The starting design is an antibody Fv, modelled against a largely helical surface of a MerR family transcriptional regulator from Burkholderiales. All structures and binding outcomes here are computed, not measured.

Target: MSTHFYTPPDVLEAQALSLEELARACRMDSHWVIERVSTGILQCDAGCDAQNLSAHTSWRFSTHTVIRARRIADLERIFDADPQLAALTADLMEEVRQLRKQIKA

Starting design: VH: QVQLQQSGAEVKKPGSSVKVSCKASGGSSRIGSISWVRQAPGQGLEWMGGIMELFDKENYAQKFQGRVTITADESTSTAYMELSSLRSEDTAVYYCAQIDDKDGYFAYWGKGTLVTVSS VL: SYVLTQPPSASGTPGQRVAISCSGSNSSMGGVSKHWYQQLPGAAPKLLIYSSTNRASGVPDRFSGSNSGTSASLAISRLQSEDEADYYCAAYNKILIIGVFGGGTKVTVL

Modelled complex:
Amino acid sequence: MSTHFYTPPDVLEAQALSLEELARACRMDSHWVIERVSTGILQCDAGCDAQNLSAHTSWRFSTHTVIRARRIADLERIFDADPQLAALTADLMEEVRQLRKQIKA
Amino acid sequence: QVQLQQSGAEVKKPGSSVKVSCKASGGSSRIGSISWVRQAPGQGLEWMGGIMELFDKENYAQKFQGRVTITADESTSTAYMELSSLRSEDTAVYYCAQIDDKDGYFAYWGKGTLVTVSS
Amino acid sequence: SYVLTQPPSASGTPGQRVAISCSGSNSSMGGVSKHWYQQLPGAAPKLLIYSSTNRASGVPDRFSGSNSGTSASLAISRLQSEDEADYYCAAYNKILIIGVFGGGTKVTVL
């Protein structure tokens, strides 16, 4: 079940990070980001033409993806977590965070 | 490379509280995992507590449990330590230190904040 | 309550080798690596050795660390006058968020 929040294209592009910016935000190298996109762990949100997969300079990542990627990177570093387990954990963390906001309201 | 900027020196009266800030800049500009360590004049380093930003989870040394509160604000890359019910023996330099996620050591240190408790 | 024990002082003449021990008490933190910090007068502590044996960036190779069982040791070879400082061993459990410092060792260069 996925209830991703809606982000208009203009807002996405204004706040979107490049490949290098995302890698820096995660304290990882660009190769890490490329691998996690290629394996489906991270979503490339814009500029990801299937016909030009090597055009990494056009990739853009939404704020949601940036937050999620940072959590995955932290989990991999802190716990030596397998990338798939880190991704699952990050998604569970976000679900818990959303449920807590509903209760506190 | 990460730099930790701490708030300025404070003079407090017994019974009051102090809140020291620690802002991360440079590198990723993230708090990550932060510890607070104090040092009274002429004394050794004393671990007070820490917080792991990832899970918003904190823990405190038994000596300070109930008097110390450690928080972090991801949006401003700032951690806080609040110590309540101050006594003269709380006079010390208070350091924040960022923990290396992989190997778990105090990697980067702030310059310290002198808190003086006197009447 | 986990305790790290260091000698309160150590001394040597320039060129000598000085070693500082750090012994951990029995506890759930017994398997956690030890780290070493130098504190010069009036300054914040500075990382020297992490995970028992790894030298931090910029630290001269005359500083070395070792471990044996629950104990760790910091060695300063070719002792120099600027090595006069306080030295702390530390342990940190990053999962449980528990840190401990030894009492510190004042190194004097005679």

Numbering runs sequentially along each chain. Binder residues are marked VH or VL, and unmarked residues belong to the target. VH Leu54, VH Phe55, VL Lys94 and VL Ile95 cover a hydrophobic patch formed by Leu75, Ile78, Phe79 and Met93, while VH Arg30 and VH Asp101 meet Asp74 and several arginines. Each step mutates the parent sequence, the best design so far.

VH Arg30 pairs with Asp74, and VH Asp101 with Arg27 and Arg77. Would changing VH arginine 30 to phenylalanine and VH aspartate 101 to tyrosine strengthen the binder's grip? No, the predicted grip weakens. No reliable pose emerges, plausibly because aromatic rings cannot replace the salt bridges.

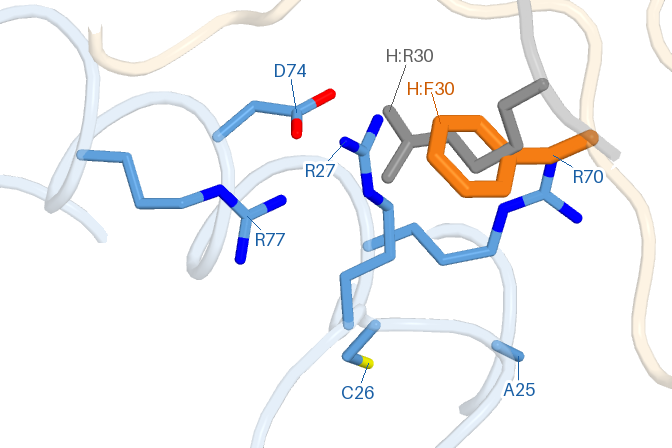
VH arginine 30 to phenylalanine near Arg27, Arg70 and Asp74, with the old side chain gray, the new orange and target residues blue. In every panel, a dashed line is a polar contact in that particular model; the text counts only contacts that most of the models share.

VH Arg30 also lies close to the like charges of Arg27, Arg70 and Arg77. True or false: a variant taking VH arginine 30 to histidine would outperform the parent sequence. False, the two are predicted to roughly tie. The histidine hydrogen-bonds to Arg27, and reduced repulsion may offset the lost salt bridge.

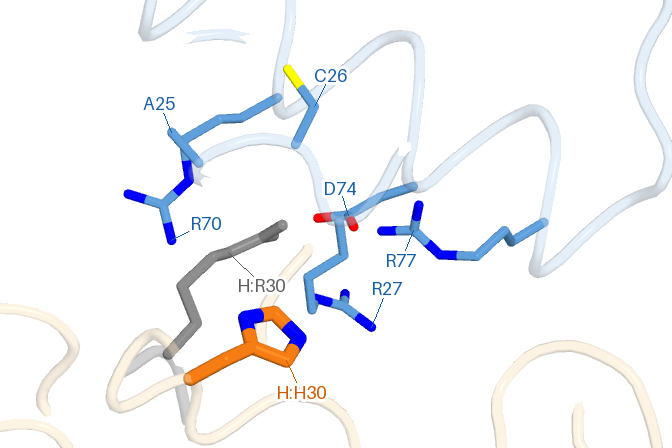
VH arginine 30 to histidine near Arg27, Arg70 and Asp74.

VH Leu54 rests against Arg71, Asp74, Leu75 and Met93, and VH Arg30 against Arg70. True or false: changing VH arginine 30 to leucine and VH leucine 54 to alanine strengthens binding. False; predicted binding gets weaker. The binder's placement becomes uncertain. Alanine may fill too little space, though losing the bridge to Asp74 could also matter.

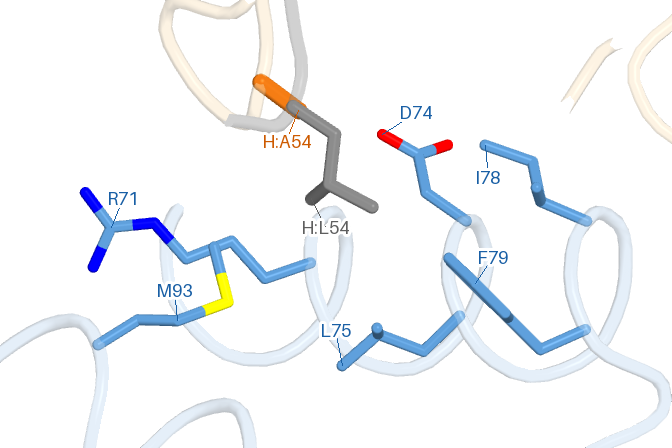
VH leucine 54 to alanine, overlaid on the parent's pose near Leu75 and Met93.

Beside VH Leu54 on Leu75, VH Phe55 touches Phe79 and Met93. Would changing VH leucine 54 to phenylalanine and VH phenylalanine 55 to glutamine tighten the grip? No, the computed grip loosens. Without a dependable pose, crowding by the new ring and a polar amide on a greasy patch are both possible causes.

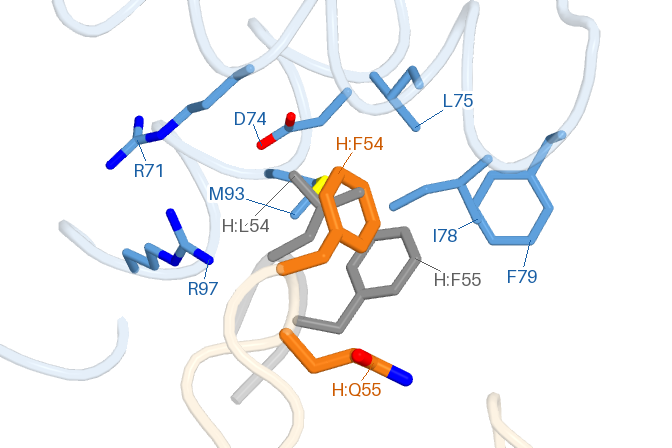
VH leucine 54 to phenylalanine and VH phenylalanine 55 to glutamine near Leu75, Phe79 and Met93.

VH Ser28 touches Arg27, while VH Phe55 sits on Phe79 and Met93. True or false: taking VH serine 28 to asparagine and VH phenylalanine 55 to valine would beat the parent sequence. True, the variant is predicted to bind better, and both mutations carry forward. The asparagine hydrogen-bonds to Arg70 and the Ala25 backbone. The valine makes no lasting contact, but VH Met52 now reaches Phe79. Either change could explain the gain.

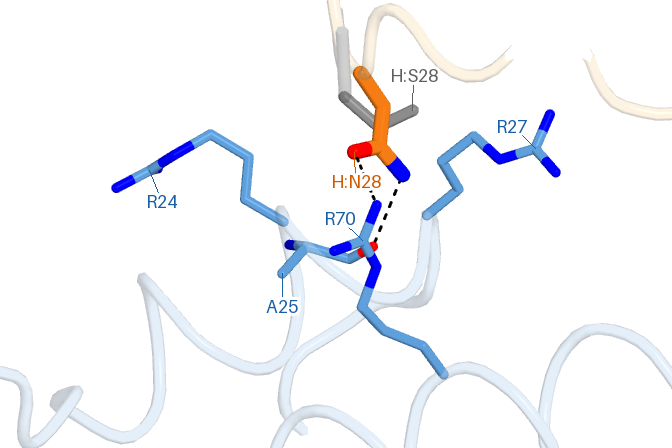
VH serine 28 to asparagine near Ala25, Arg27 and Arg70.

VH Asn28 now bonds to Ala25 and Arg70, and VH Arg30 still pairs with Asp74. True or false: changing VH asparagine 28 to tyrosine and VH arginine 30 to glutamate strengthens binding. False; predicted binding is essentially unchanged. The tyrosine lies against Arg24 and Ala25, and the glutamate bridges to Arg27 and Arg70. Repulsion from Asp74 and a lost salt bridge between VH Lys102 and Asp80 may cancel those gains.

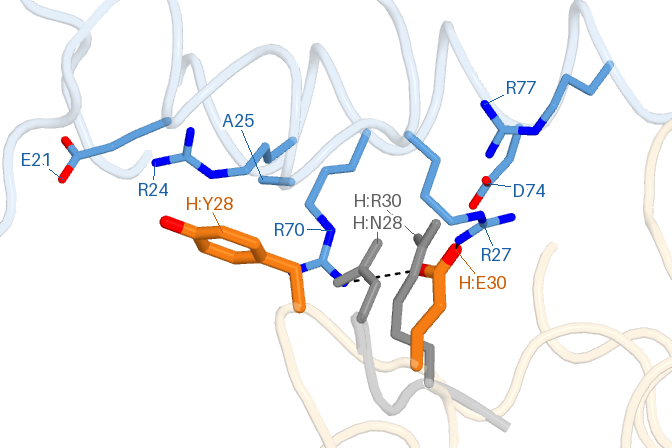
VH asparagine 28 to tyrosine and VH arginine 30 to glutamate near Arg24, Arg27 and Arg70.

VH Leu54 currently contacts Asp74, Leu75, Ile78 and Met93. Would changing VH leucine 54 to valine strengthen the grip? Yes, modelled binding strengthens, and the mutation is kept. Valine nestles against Arg71, Asp74 and Leu75, its backbone and that of VH Glu53 hydrogen-bond to Arg97, and VH Val55 reaches Met93. The shorter side chain probably lets the loop settle closer.

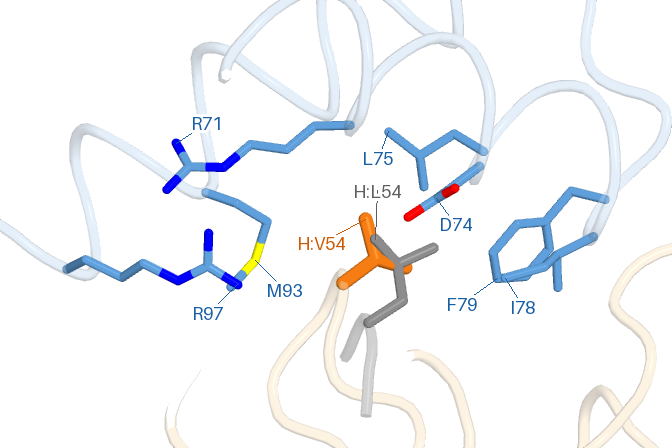
VH leucine 54 to valine near Arg71, Leu75 and Arg97.

VH Asn28 contacts Arg24, Ala25 and Arg70, while VH Asp101 bridges to Arg27 and Arg77. True or false: taking VH asparagine 28 to serine and VH aspartate 101 to tyrosine would outperform the parent sequence. False, the variant is predicted to fall far short. No clear pose forms. This tyrosine has now appeared in two weaker variants, suggesting that the aspartate matters, though neither isolates it.

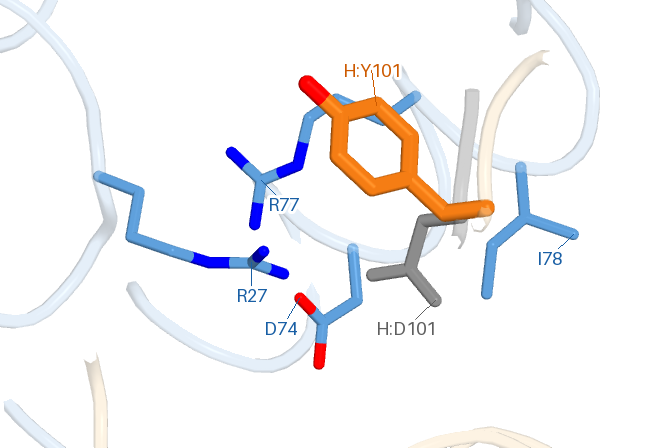
VH aspartate 101 to tyrosine near Arg27, Arg77 and Ile78.

VH Val54 sits against Arg71, Asp74 and Leu75, and VH Val55 against Met93. True or false: changing VH valine 54 to leucine and VH valine 55 to leucine strengthens binding. False; computed binding declines. Both leucines touch Met93 and the second reaches Phe79, but VH Glu53 and VH Asp56 lose their bonds to Arg97. Added bulk seems to cost the loop its polar contacts.

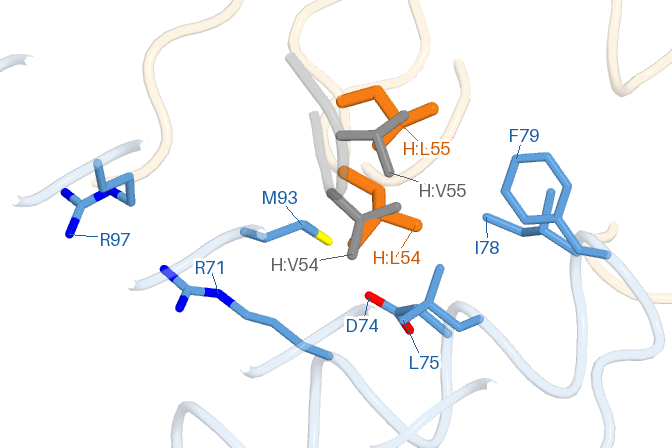
VH valines 54 and 55 to leucine near Phe79, Met93 and Arg97.

VH Lys102 only grazes Arg77, and VL Ile95 rests on Ile78 and Phe79. Would changing VH lysine 102 to tryptophan and VL isoleucine 95 to phenylalanine improve the grip? No, the predicted grip weakens. The tryptophan lies against Arg77, but the phenylalanine keeps only Phe79. Losing the Ile78 contact may outweigh the new packing.

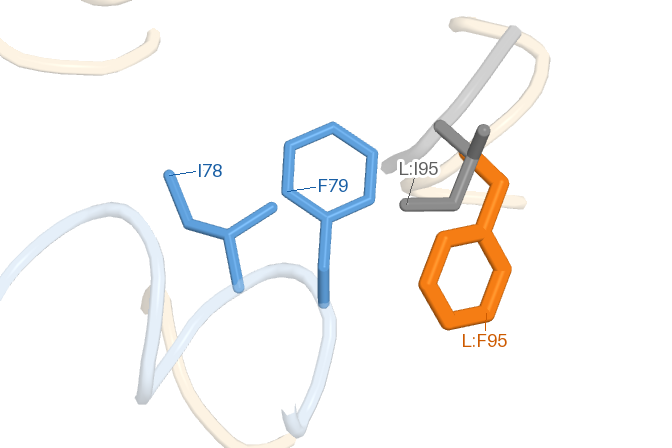
VL isoleucine 95 to phenylalanine near Ile78 and Phe79.

VH Val54 fits against Arg71, Asp74 and Leu75, while VH Lys102 brushes Arg77. True or false: taking VH valine 54 to methionine and VH lysine 102 to tyrosine would beat the parent sequence. False, the variant is expected to bind far worse. It cannot be placed reliably. Methionine may be too long for the valine's niche, though the tyrosine could contribute.

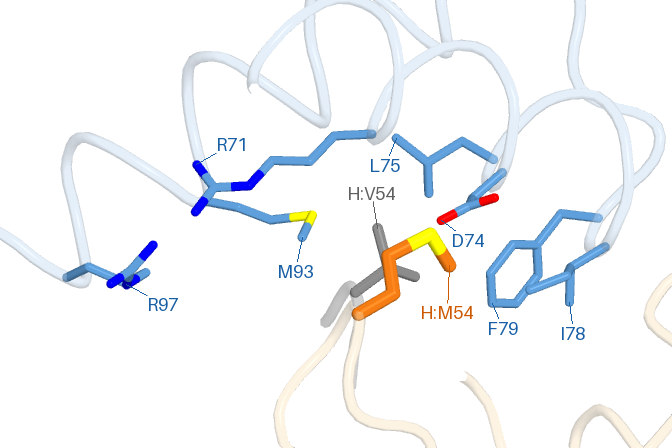
VH valine 54 to methionine near Arg71, Asp74 and Leu75.

VH Arg30 still pairs with Asp74 amid target arginines, and VH Lys102 hardly reaches Arg77. True or false: changing VH arginine 30 to histidine and VH lysine 102 to arginine strengthens binding. True, predicted binding improves, and both mutations join the parent sequence. The histidine hydrogen-bonds to Asp74, presumably with less repulsion from its surroundings, and the new arginine lies against Arg77. Histidine alone tied earlier, but in a different parent, so the credit cannot be divided.

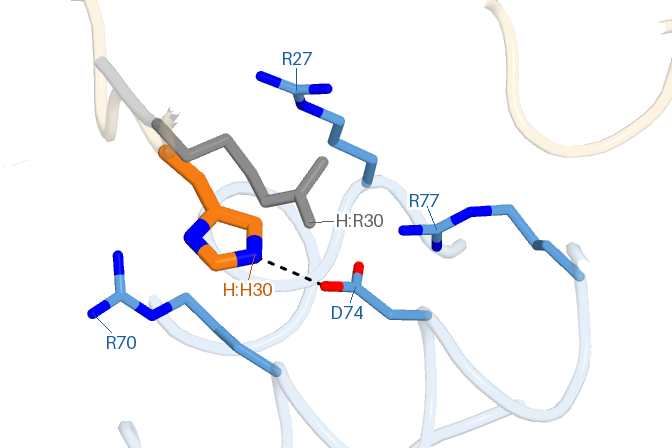
VH arginine 30 to histidine near Arg70, Asp74 and Arg77.

VL Lys94 touches Ile78 and hydrogen-bonds to the backbones of Arg77 and Ile78. Would changing VL lysine 94 to leucine strengthen the grip? No, the modelled grip becomes far weaker. This single mutation leaves no trustworthy pose, probably because leucine's side chain cannot donate those hydrogen bonds.

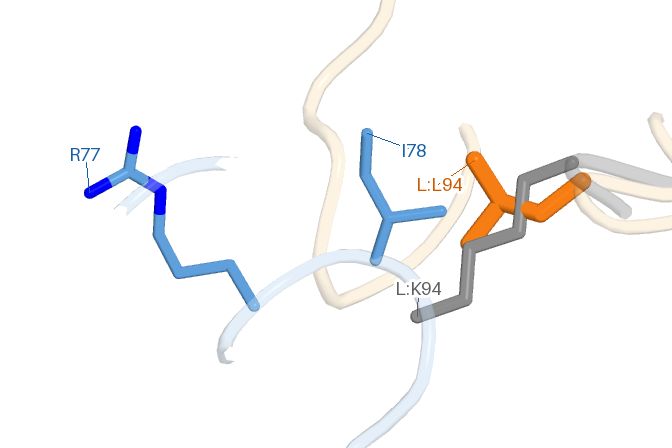
VL lysine 94 to leucine, overlaid on the parent's pose near Arg77 and Ile78.

VH Val54 and VH Val55 cover Leu75 and Met93, respectively. True or false: taking VH valine 54 to methionine and VH valine 55 to tryptophan would outperform the parent sequence. False, the variant is predicted to underperform by a wide margin. Its contacts are unresolved, but the result fits a loop with little room for bulk.

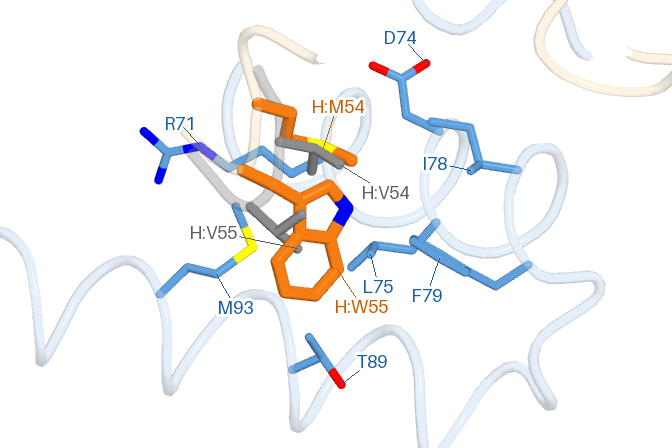
VH valine 54 to methionine and VH valine 55 to tryptophan near Leu75, Phe79 and Met93.

VH Met52 lies across Ile78 and Phe79, and VH Val55 on Met93. True or false: changing VH methionine 52 to phenylalanine and VH valine 55 to aspartate strengthens binding. False; computed binding drops sharply. No convincing pose remains. A rigid ring may fit worse than flexible methionine, and burying a charge against Met93 is likely costly.

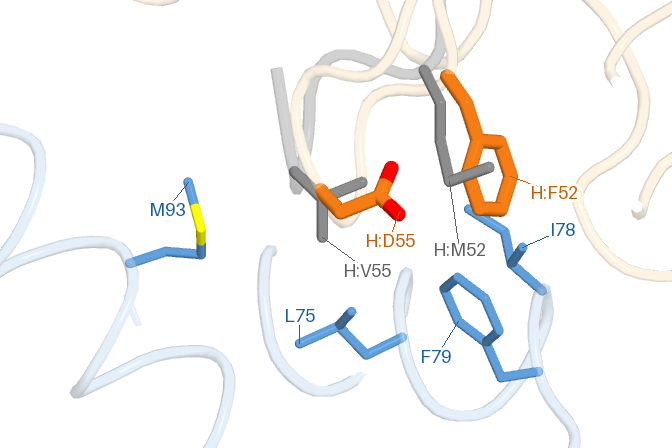
VH methionine 52 to phenylalanine and VH valine 55 to aspartate, overlaid on the parent's pose near Ile78, Phe79 and Met93.

The VH Ser29 backbone bonds to Arg70, and VH Asp101 pairs with Arg77 near Asp74. Would changing VH serine 29 to arginine and VH aspartate 101 to asparagine tighten the grip? No, the predicted grip slackens. The arginine only skims Arg70, and VH Glu74 switches from Arg71 to Arg70. The asparagine hydrogen-bonds to Asp74, which may not repay the lost salt bridge to Arg77.

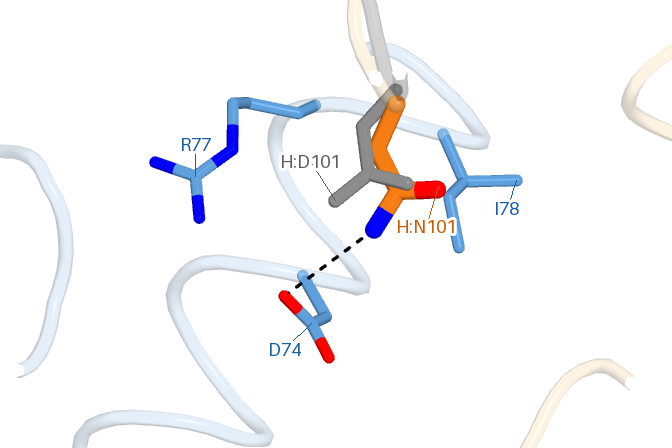
VH aspartate 101 to asparagine near Asp74, Arg77 and Ile78.

VH Val54 touches Arg71, Asp74 and Leu75, while VH Asp101 touches Arg77 and Ile78. True or false: taking VH valine 54 to arginine and VH aspartate 101 to glutamate would beat the parent sequence. False, the variant is predicted to do far worse. Its pose is uncertain. A long cation beside Arg71 is a likely problem, although glutamate's extra length may also hurt.

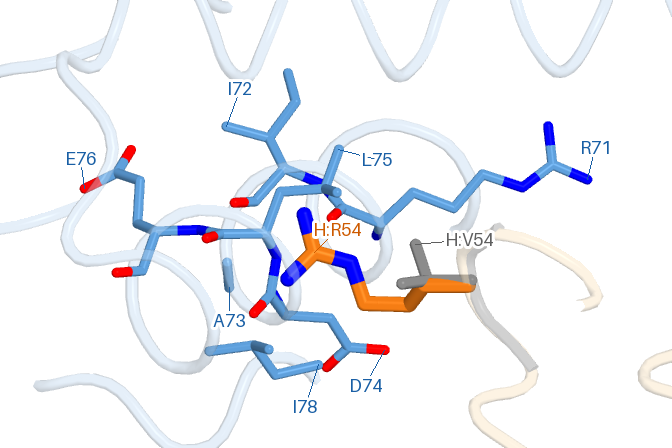
VH valine 54 to arginine, overlaid on the parent's pose near Arg71, Asp74 and Leu75.

VH Asn28 rests on Arg24 and Ala25, and the VH Ser29 backbone bonds to Arg70. True or false: changing VH asparagine 28 to phenylalanine and VH serine 29 to aspartate strengthens binding. False; modelled binding gets much weaker. The ring adds contacts with Leu17 and Glu21, and the Arg70 bond survives, so local contacts do not explain the drop. Elsewhere, VH Glu53 loses its salt bridge to Arg97 and VH Asp56 leaves Met93, hinting at a shifted fit.

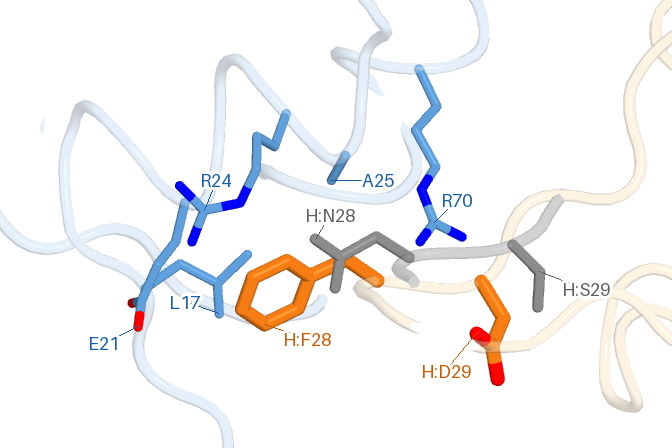
VH asparagine 28 to phenylalanine and VH serine 29 to aspartate near Leu17, Glu21, Arg24 and Arg70.

The best design comes from the twelfth step and carries five VH mutations: serine 28 to asparagine, arginine 30 to histidine, leucine 54 to valine, phenylalanine 55 to valine and lysine 102 to arginine. It is predicted to bind far better than the start, with moderate confidence in its modelled interface.

Final design: VH: QVQLQQSGAEVKKPGSSVKVSCKASGGNSHIGSISWVRQAPGQGLEWMGGIMEVVDKENYAQKFQGRVTITADESTSTAYMELSSLRSEDTAVYYCAQIDDRDGYFAYWGKGTLVTVSS VL: SYVLTQPPSASGTPGQRVAISCSGSNSSMGGVSKHWYQQLPGAAPKLLIYSSTNRASGVPDRFSGSNSGTSASLAISRLQSEDEADYYCAAYNKILIIGVFGGGTKVTVL

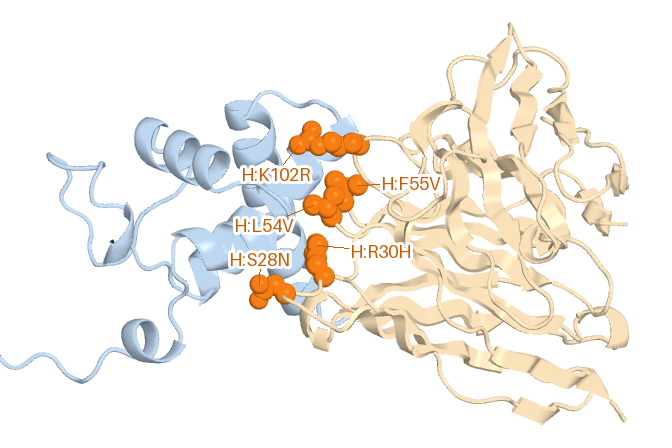
The final complex, with the target pale blue, the binder pale orange and side chains that differ from the start as orange spheres.

The predictions favor a binder that covers Leu75, Ile78, Phe79 and Met93 with nonaromatic hydrophobic side chains: valines at VH 54 and VH 55, supported by VH Met52 and VL Ile95. That compact fit appears to let VH Glu53 and VH Asp56 reach Arg97, with the latter also pairing with Arg100.

Around the patch, they favor VL Lys94 bonding to the target backbone, VH Asp101 and VH Arg102 meeting Arg77, framework VH Glu74 pairing with Arg71, and modest polar residues at VH 28 to 30. The evidence is cleanest for VH Val54 and VL Lys94, each tested alone, while most other preferences rest on paired mutations or modelled contacts. The changes to avoid are bulk or charge at VH 54 and VH 55, loss of the hydrogen-bond donor at VL 94, and replacement of VH Asp101. No variant that introduces phenylalanine, tyrosine or tryptophan improves predicted binding.